# Designing a minibinder against a four-helix bundle copper-binding protein

A tyrosine sits among acidic side chains on one helix of this target, a four-helix bundle copper-binding protein from Fulvivirga. The sequence shown may be one domain of the protein.

Target: MEKSILLDSIYECVEACENLTTTCAQSSNKTFGKSCLNQALACTDAGMILIIKLNEEPNSLHKNLFIQFIKCCQACINACVGYRIYQTLSVIMKCRKAIEYCSHYIVGQHHTNTYQFTPPSHSLKKYTQLMKSITPQS

Starting binder, 67 residues: MSRAERLARKLQEAWKAHAPPDFPNLSHEERDRIRGEFVSKPELRELSREWRRAARELIRERYGDDD

Modelled complex:
């Protein structure tokens, strides 16, 4: 996967989370829960840290930062799922895309020189197992 | 106008001044470069942090601490 496409997915996820937060801050409408907004801000923080480190140290993998960002994206999806409006649907879509691309990138970097497990349908199995290992047990 | 709204507008205006008019039509590589240049500026890093802080304060005021 090209690094520019990965970075674009992270930026788009951060932008969606910022737009949700800004829209809710400007509105007197309390249709969103506090958890939804706080998780969107946490996702923004984790995404910006990851983007900055990828720019400063482009040759390092930054696996722990990717895992933290993926966890924030999943928590954000979980918090937003109950609110079926355009802004939360955009956040959910962008977070899902970012999780998929980040997970594929981490797996690809780990296994690039050893073997080629991954036609696209096969790599879904790897993403599912990665997502289980990141998801909180409690 | 809240502090969060004022800071969001400052960031939006800074982005408009930085990004070329045809930004959406650029390649992924060019968009990534332009975004990377924008977020690497120390003053914009600080402004973004202040915006996030202001947003958290507004959420706390509007929804309370432990809702």
């Amino acid at each position: 996967m090209e690094k520019s496409i990965l970075l674009d997915s992270i930026y788009e996820c951060v932008e969606a989370c910022e737009n949700l937060t800004t829209t809710c801050a400007q509105s007197s409408n309390k249709t969103f829960g506090k958890s939804c907004l706080n998780q969107a801000l946490a996702c923004t923080d984790a995404g910006m840290i990851l983007i900055i480190k990828l720019n400063e140290e482009p040759n390092s993998l930054h696996k722990n930062l990717f895992i933290q960002f993926i966890k924030c994206c999943q928590a954000c999806i979980n918090a937003c799922v109950g609110y079926r409006i355009y802004q939360t649907l955009s956040v959910i879509m962008k977070c899902r895309k970012a999780i998929e691309y980040c997970s594929h990138y981490i797996v690809g970097q780990h296994h690039t020189n050893t073997y080629q497990f991954t036609p696209p349908s096969h790599s879904l199995k790897k993403y599912t197992q990665l997502m289980k290992s990141i998801t909180p047990q409690s | 106008m809240s502090r969060a709204e004022r800071l969001a507008r400052k960031l939006q205006e800074a982005w408009k001044a930085h990004a070329p008019p045809d930004f959406p039509n650029l390649s992924h590589e060019e968009r990534d470069r332009i975004r990377g240049e924008f977020v690497s500026k120390p003053e914009l890093r600080e402004l973004s942090r202040e915006w996030r802080r202001a947003a958290r304060e507004l959420i706390r005021e509007r929804y309370g601490d432990d809702d």

All structures and effects here come from computational prediction, and none has been confirmed by experiment. Each design makes substitutions in the baseline, the best binder so far.

## Along the binder's second and third helices

Binder Leu58, in the third helix, rests against target Ala25. What does the larger ring of L58W do? Computed binding stays about level. Tryptophan also reaches target Cys24, but binder Arg62 loses some backbone hydrogen bonds, perhaps offsetting the gain. The baseline keeps leucine.

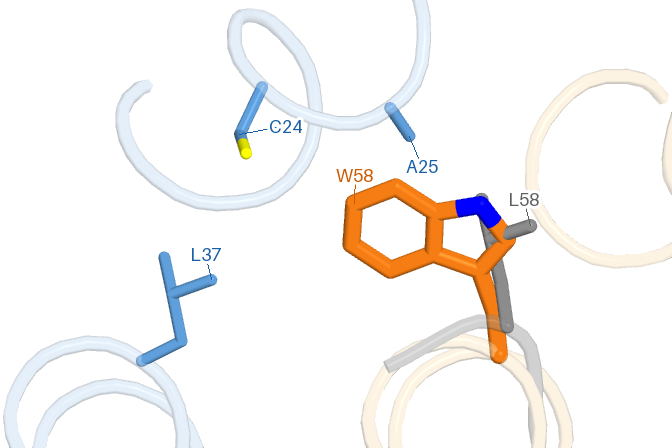
L58W near target Cys24, Ala25 and Leu37, with the old side chain gray, the new one orange and target residues blue. Only one of the repeated predictions is pictured each time, with dashes for its possible hydrogen bonds; a bond that most other predictions lack is treated as absent in the text.

In the second helix, binder Arg35 lies against target Tyr11 and forms salt bridges with target Asp8 and Glu15. Can histidine take over in R35H? Predicted affinity decreases. Histidine still meets Tyr11 but loses the salt bridges, probably because it is shorter and mostly uncharged.

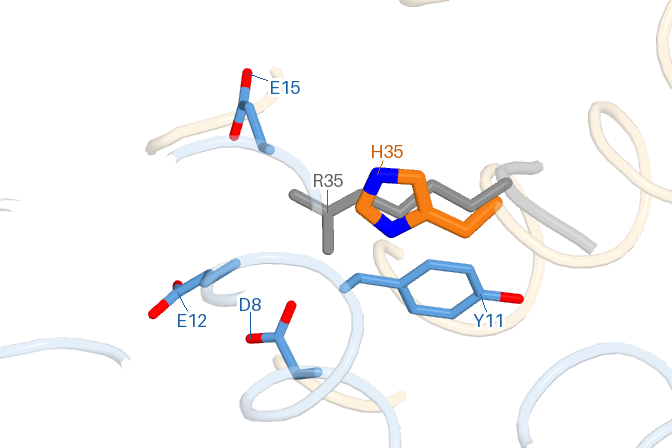
R35H with target Asp8, Tyr11, Glu12 and Glu15.

Binder Ala8 grazes target Thr22, binder Asp32 touches target Leu7, and binder Arg56 meets target Leu41 and Asp45. What happens with A8F, D32L and R56K together? The combination is predicted to destabilize the complex severely. No reliable pose emerges, so the contacts cannot explain the loss.

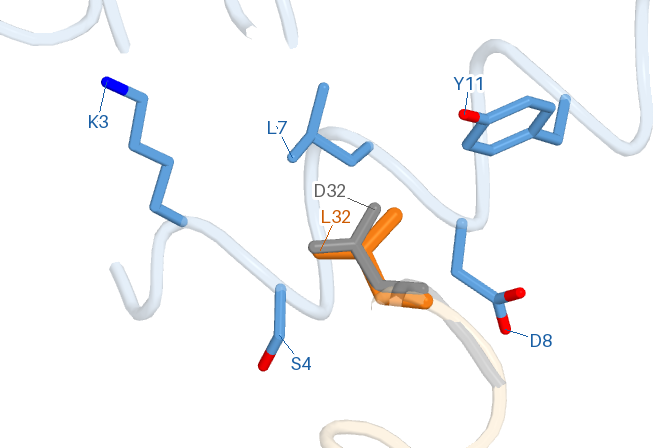
D32L, laid onto the earlier design's pose, with target Ser4, Leu7, Asp8 and Tyr11.

What if binder Asp32, beside target Leu7, becomes an amide through D32N? Computed binding goes up sharply, and this design becomes the baseline. Asparagine hydrogen-bonds to the backbone of target Ser4 and contacts Leu7 and Tyr11. It likely helps by supplying a hydrogen-bond donor, which aspartate lacks, while removing a negative charge near target Asp8.

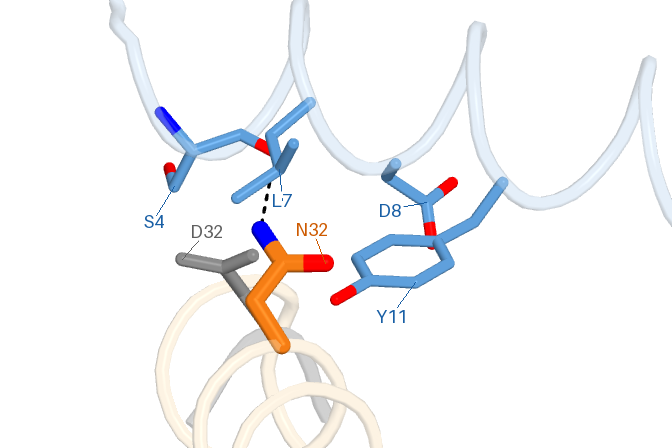
D32N with target Ser4, Leu7, Asp8 and Tyr11.

Binder Arg49 has no lasting target contact, while binder Trp51 touches target Glu18 and Thr21. Binder Tyr63 lies along target Lys30, Lys34 and Leu37 and hydrogen-bonds to the backbone of target Phe32. How do R49K, W51F and Y63F fare together? They are predicted to stabilize the complex, and all three join the baseline. Lys49 stays clear of the target, Phe51 settles against target Thr21, Thr22 and Ala25, and Phe63 keeps the packing without the hydrogen bond. This design alone cannot apportion the credit.

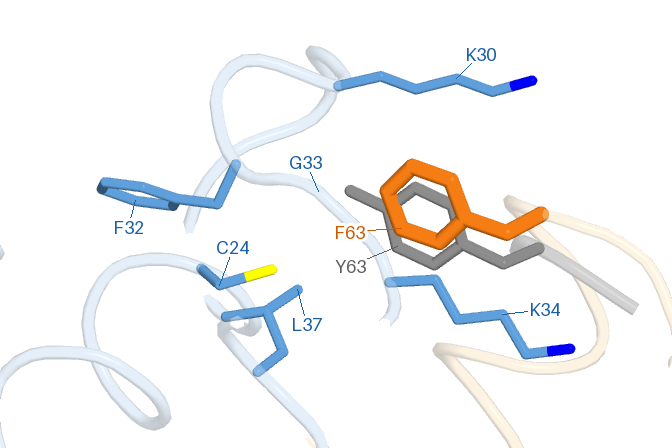
Y63F with target Lys30, Phe32, Lys34 and Leu37.

## The binder's tail and the target's first helix

Binder Asp66, in the tail, only brushes target Lys34. Does the longer side chain of D66E matter? Predicted affinity hardly moves, so aspartate stays. A backbone hydrogen bond to Lys34 appears but seems to add little.

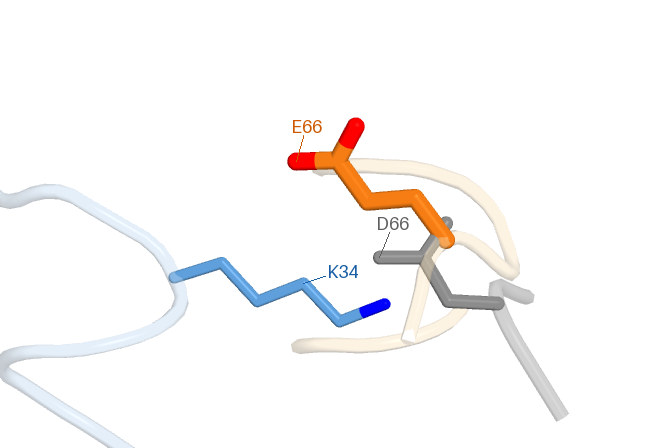
D66E beside target Lys34.

Binder Arg31 forms a salt bridge with target Asp8. What follows from reversing its charge with R31E? Computed binding goes down. Glutamate puts a negative charge next to Asp8, probably turning attraction into repulsion, and binder His28 loses contact with target Ser4 and Ile5.

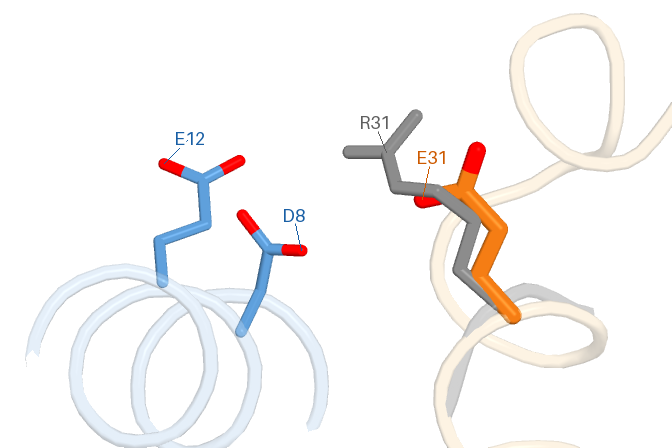
R31E with target Asp8 and Glu12.

In the binder's first helix, Ala8 now touches target Thr22 and Gln26, and Arg9 skims Gln26. Binder Glu29 sits near the like charge of target Glu2. What do A8Q, R9E and E29Y do together? Predicted affinity decreases steeply. Gln8 keeps only Thr22, Glu9 makes no lasting contact, and Tyr29 just grazes target Ser4. Binder Gln12 loses its hydrogen bond to Gln26, and binder Phe51 loses Thr22 and Ala25. This patch may be disturbed, though no single substitution can be blamed.

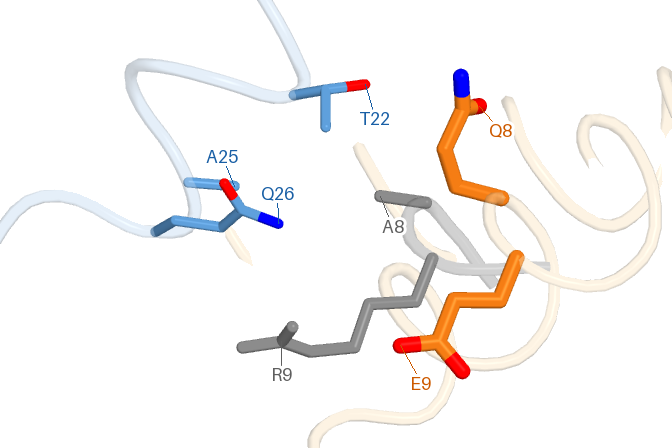
A8Q and R9E with target Thr22, Ala25 and Gln26.

## The binder's aromatic residues and their partners

Binder Asn32 bonds to target Ser4, binder Phe51 covers target Thr21, Thr22 and Ala25, and binder Phe63 lies along target Lys30, Lys34 and Leu37. What if N32D, F51W and F63Y restore the starting residues? Computed binding goes down by a wide margin. Asp32 keeps only target Leu7, Trp51 shifts toward target Glu18 and Leu41, and Tyr63 regains its bond to target Phe32. Of the earlier substitutions only R49K remains, and it evidently cannot sustain the predicted gains.

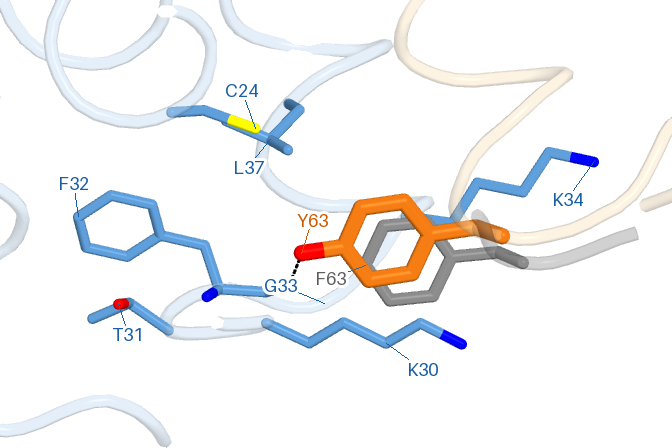
F63Y with target Lys30, Phe32, Lys34 and Leu37.

What does F51W do alone, replacing the ring that covers target Thr21, Thr22 and Ala25? It is predicted to destabilize the complex. Tryptophan contacts target Glu18, Thr21 and Leu41, while binder Ala8 and Gln12 lose their contacts around target Gln26. The smaller ring may let the binder's first helix sit closer, which suggests that W51F contributed to the earlier gain.

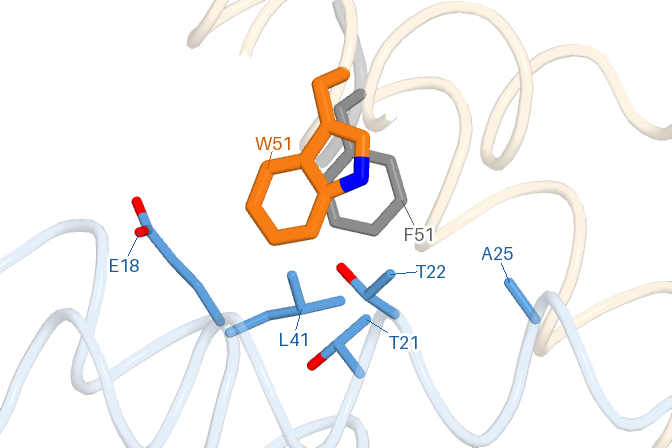
F51W with target Glu18, Thr21, Thr22, Ala25 and Leu41.

## Around target Gln26, Tyr11 and Ser4

Binder Ala8 meets target Thr22 and Gln26, binder Glu29 is near target Glu2, and binder Arg35 bridges target Asp8 and Glu15. How does the complex respond to A8L, E29N and R35Y? Predicted affinity decreases drastically, and the binder finds no dependable placement. Tyrosine cannot form arginine's salt bridges, but without a pose the cause remains open.

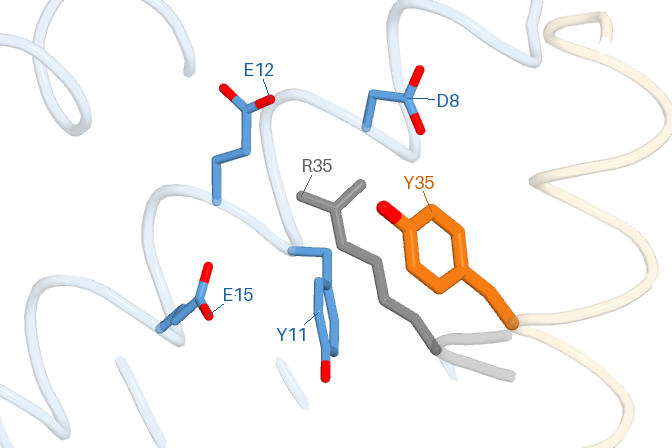
R35Y with target Asp8, Tyr11, Glu12 and Glu15.

Binder Arg9 makes only glancing contact with target Gln26. Does shortening it through R9S make a difference? Computed binding is essentially unchanged, and arginine stays. Serine hydrogen-bonds to Gln26, a bond that may be worth little if water can serve equally well.

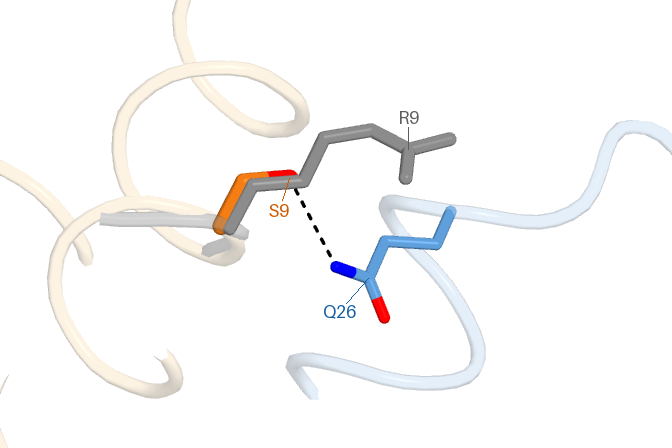
R9S beside target Gln26.

Binder Asn32 bonds to the backbone of target Ser4 amid target Leu7, Asp8 and Tyr11. Can the similarly sized leucine of N32L replace it? This substitution is predicted to destabilize the complex strongly. Leucine touches Ser4, Leu7 and Tyr11 but cannot make the hydrogen bond. Since aspartate also fares poorly, the position appears to need a donor as well as neutrality.

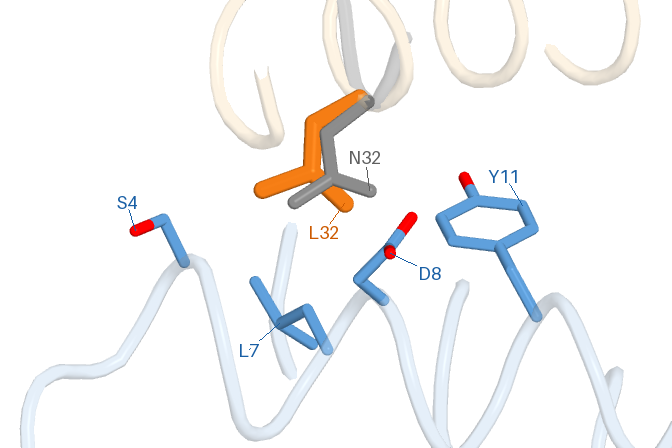
N32L with target Ser4, Leu7, Asp8 and Tyr11.

Binder Glu29 still lies close to target Glu2. What comes of removing its charge with E29T? Predicted affinity holds about steady, so glutamate remains. Threonine only brushes target Ser4, and the repulsion it removes was probably weak.

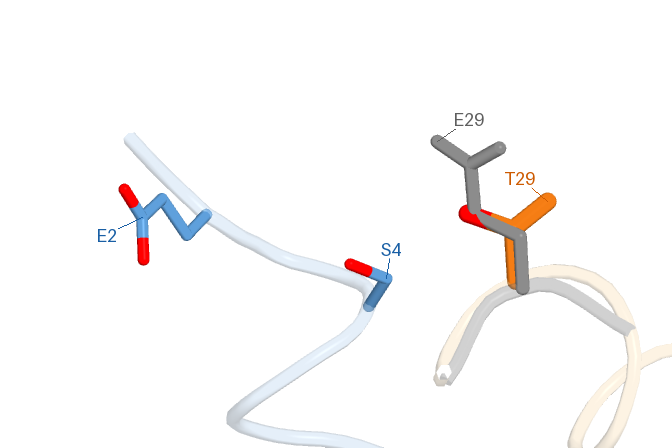
E29T with target Glu2 and Ser4.

## Across the breadth of the interface

Binder Arg45 leans on target Ile52. How does R45H compare? Computed binding is much the same, and the baseline stands. Histidine scarcely reaches Ile52, suggesting that this contact contributes little.

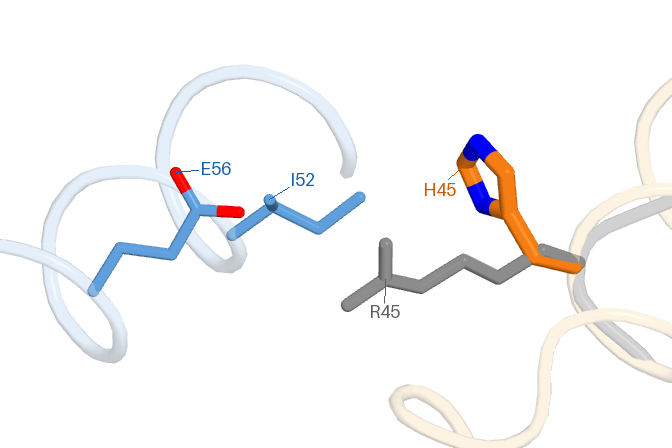
R45H with target Ile52 and Glu56.

Binder Arg31 pairs with target Asp8, and binder Arg52 pairs with target Asp45 while touching Leu41 and Thr44. Binder Arg62 hydrogen-bonds to the backbone of target Cys24 and Ser27. What do R31G, R52K and R62W bring? Predicted affinity decreases. Gly31 loses the salt bridge, Lys52 keeps only Asp45, and Trp62 trades hydrogen bonds for packing against target Ser28, Asn29 and Lys30. Any of these changes could contribute.

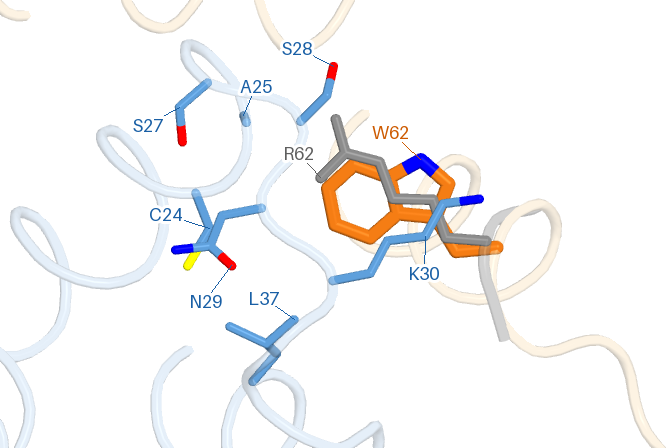
R62W with target Cys24, Ser27, Ser28, Asn29 and Lys30.

Binder Gln12 bonds to target Gln26, binder Gly36 grazes target Tyr11, and binder Ile59 sits against target Lys34, Leu37 and Asn38. What is the effect of Q12D, G36F and I59Y? Computed binding goes down. Asp12 loses the bond, Phe36 reaches target Asn55, and Tyr59 keeps isoleucine's partners. Binder Ala8 also loses target Thr22 and Gln26, so a loosened first helix is one possible cause.

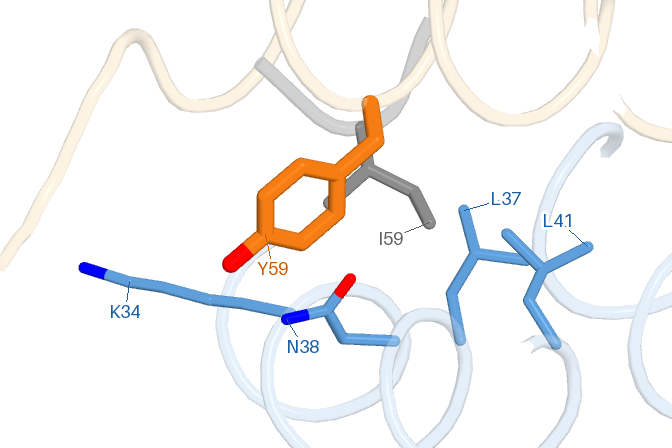
I59Y with target Lys34, Leu37, Asn38 and Leu41.

Binder Glu5 touches target Ala25 and Gln26, binder Lys10 has no lasting partner, and binder Gly36 skims target Tyr11. What about E5R, K10A and G36Q? The complex is predicted to be about as stable as before, so none is kept. Arg5 retains only Gln26, Ala10 stays clear, and Gln36 hydrogen-bonds to target Tyr11 and Asn55. The effects may be small or may cancel.

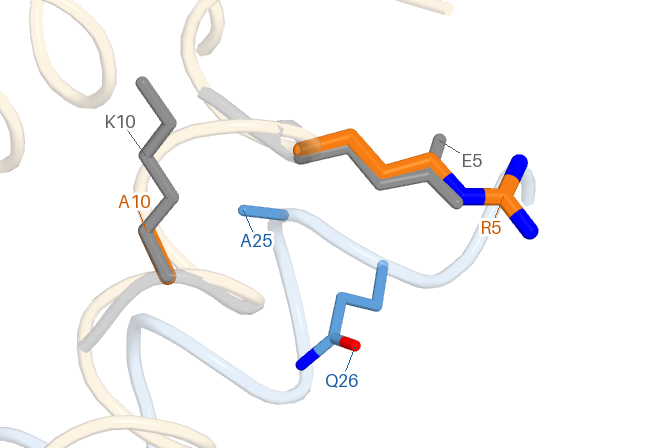
E5R and K10A with target Ala25 and Gln26.

## What this target wants from a binder

The best design carries D32N, R49K, W51F and Y63F. Its interface is modelled with confidence, and its predicted affinity is far above that of the starting binder.

Final binder: MSRAERLARKLQEAWKAHAPPDFPNLSHEERNRIRGEFVSKPELRELSKEFRRAARELIRERFGDDD

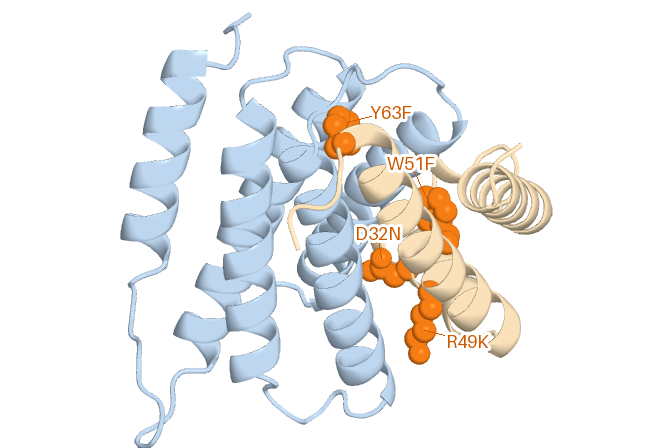
The final complex, with the target pale blue, the binder pale orange and side chains that differ from the start as orange spheres.

Along the target's first helix, the predictions favor asparagine at binder position 32, bonding to the backbone of target Ser4. They also favor arginines at binder positions 31 and 35, facing target Asp8 and Glu15. At binder position 51 they prefer phenylalanine to tryptophan, against target Thr21, Thr22 and Ala25.

The best model also places binder Ala8 and Gln12 by target Gln26, binder Arg52 and Arg56 by target Asp45, binder Ile59 and Phe63 over target Leu37, and binder Arg62 against the target's backbone. These positions were changed only in combinations, so their individual needs are less certain.

The predictions argue against aspartate or leucine at binder position 32, glutamate at 31, histidine at 35 and tryptophan at 51. Every design that enlarges binder Ala8 also fares much worse, though always alongside other substitutions. Binder positions 9, 29, 45, 58 and 66 tolerate the single changes tried, and an extra contact there is not enough to raise computed binding.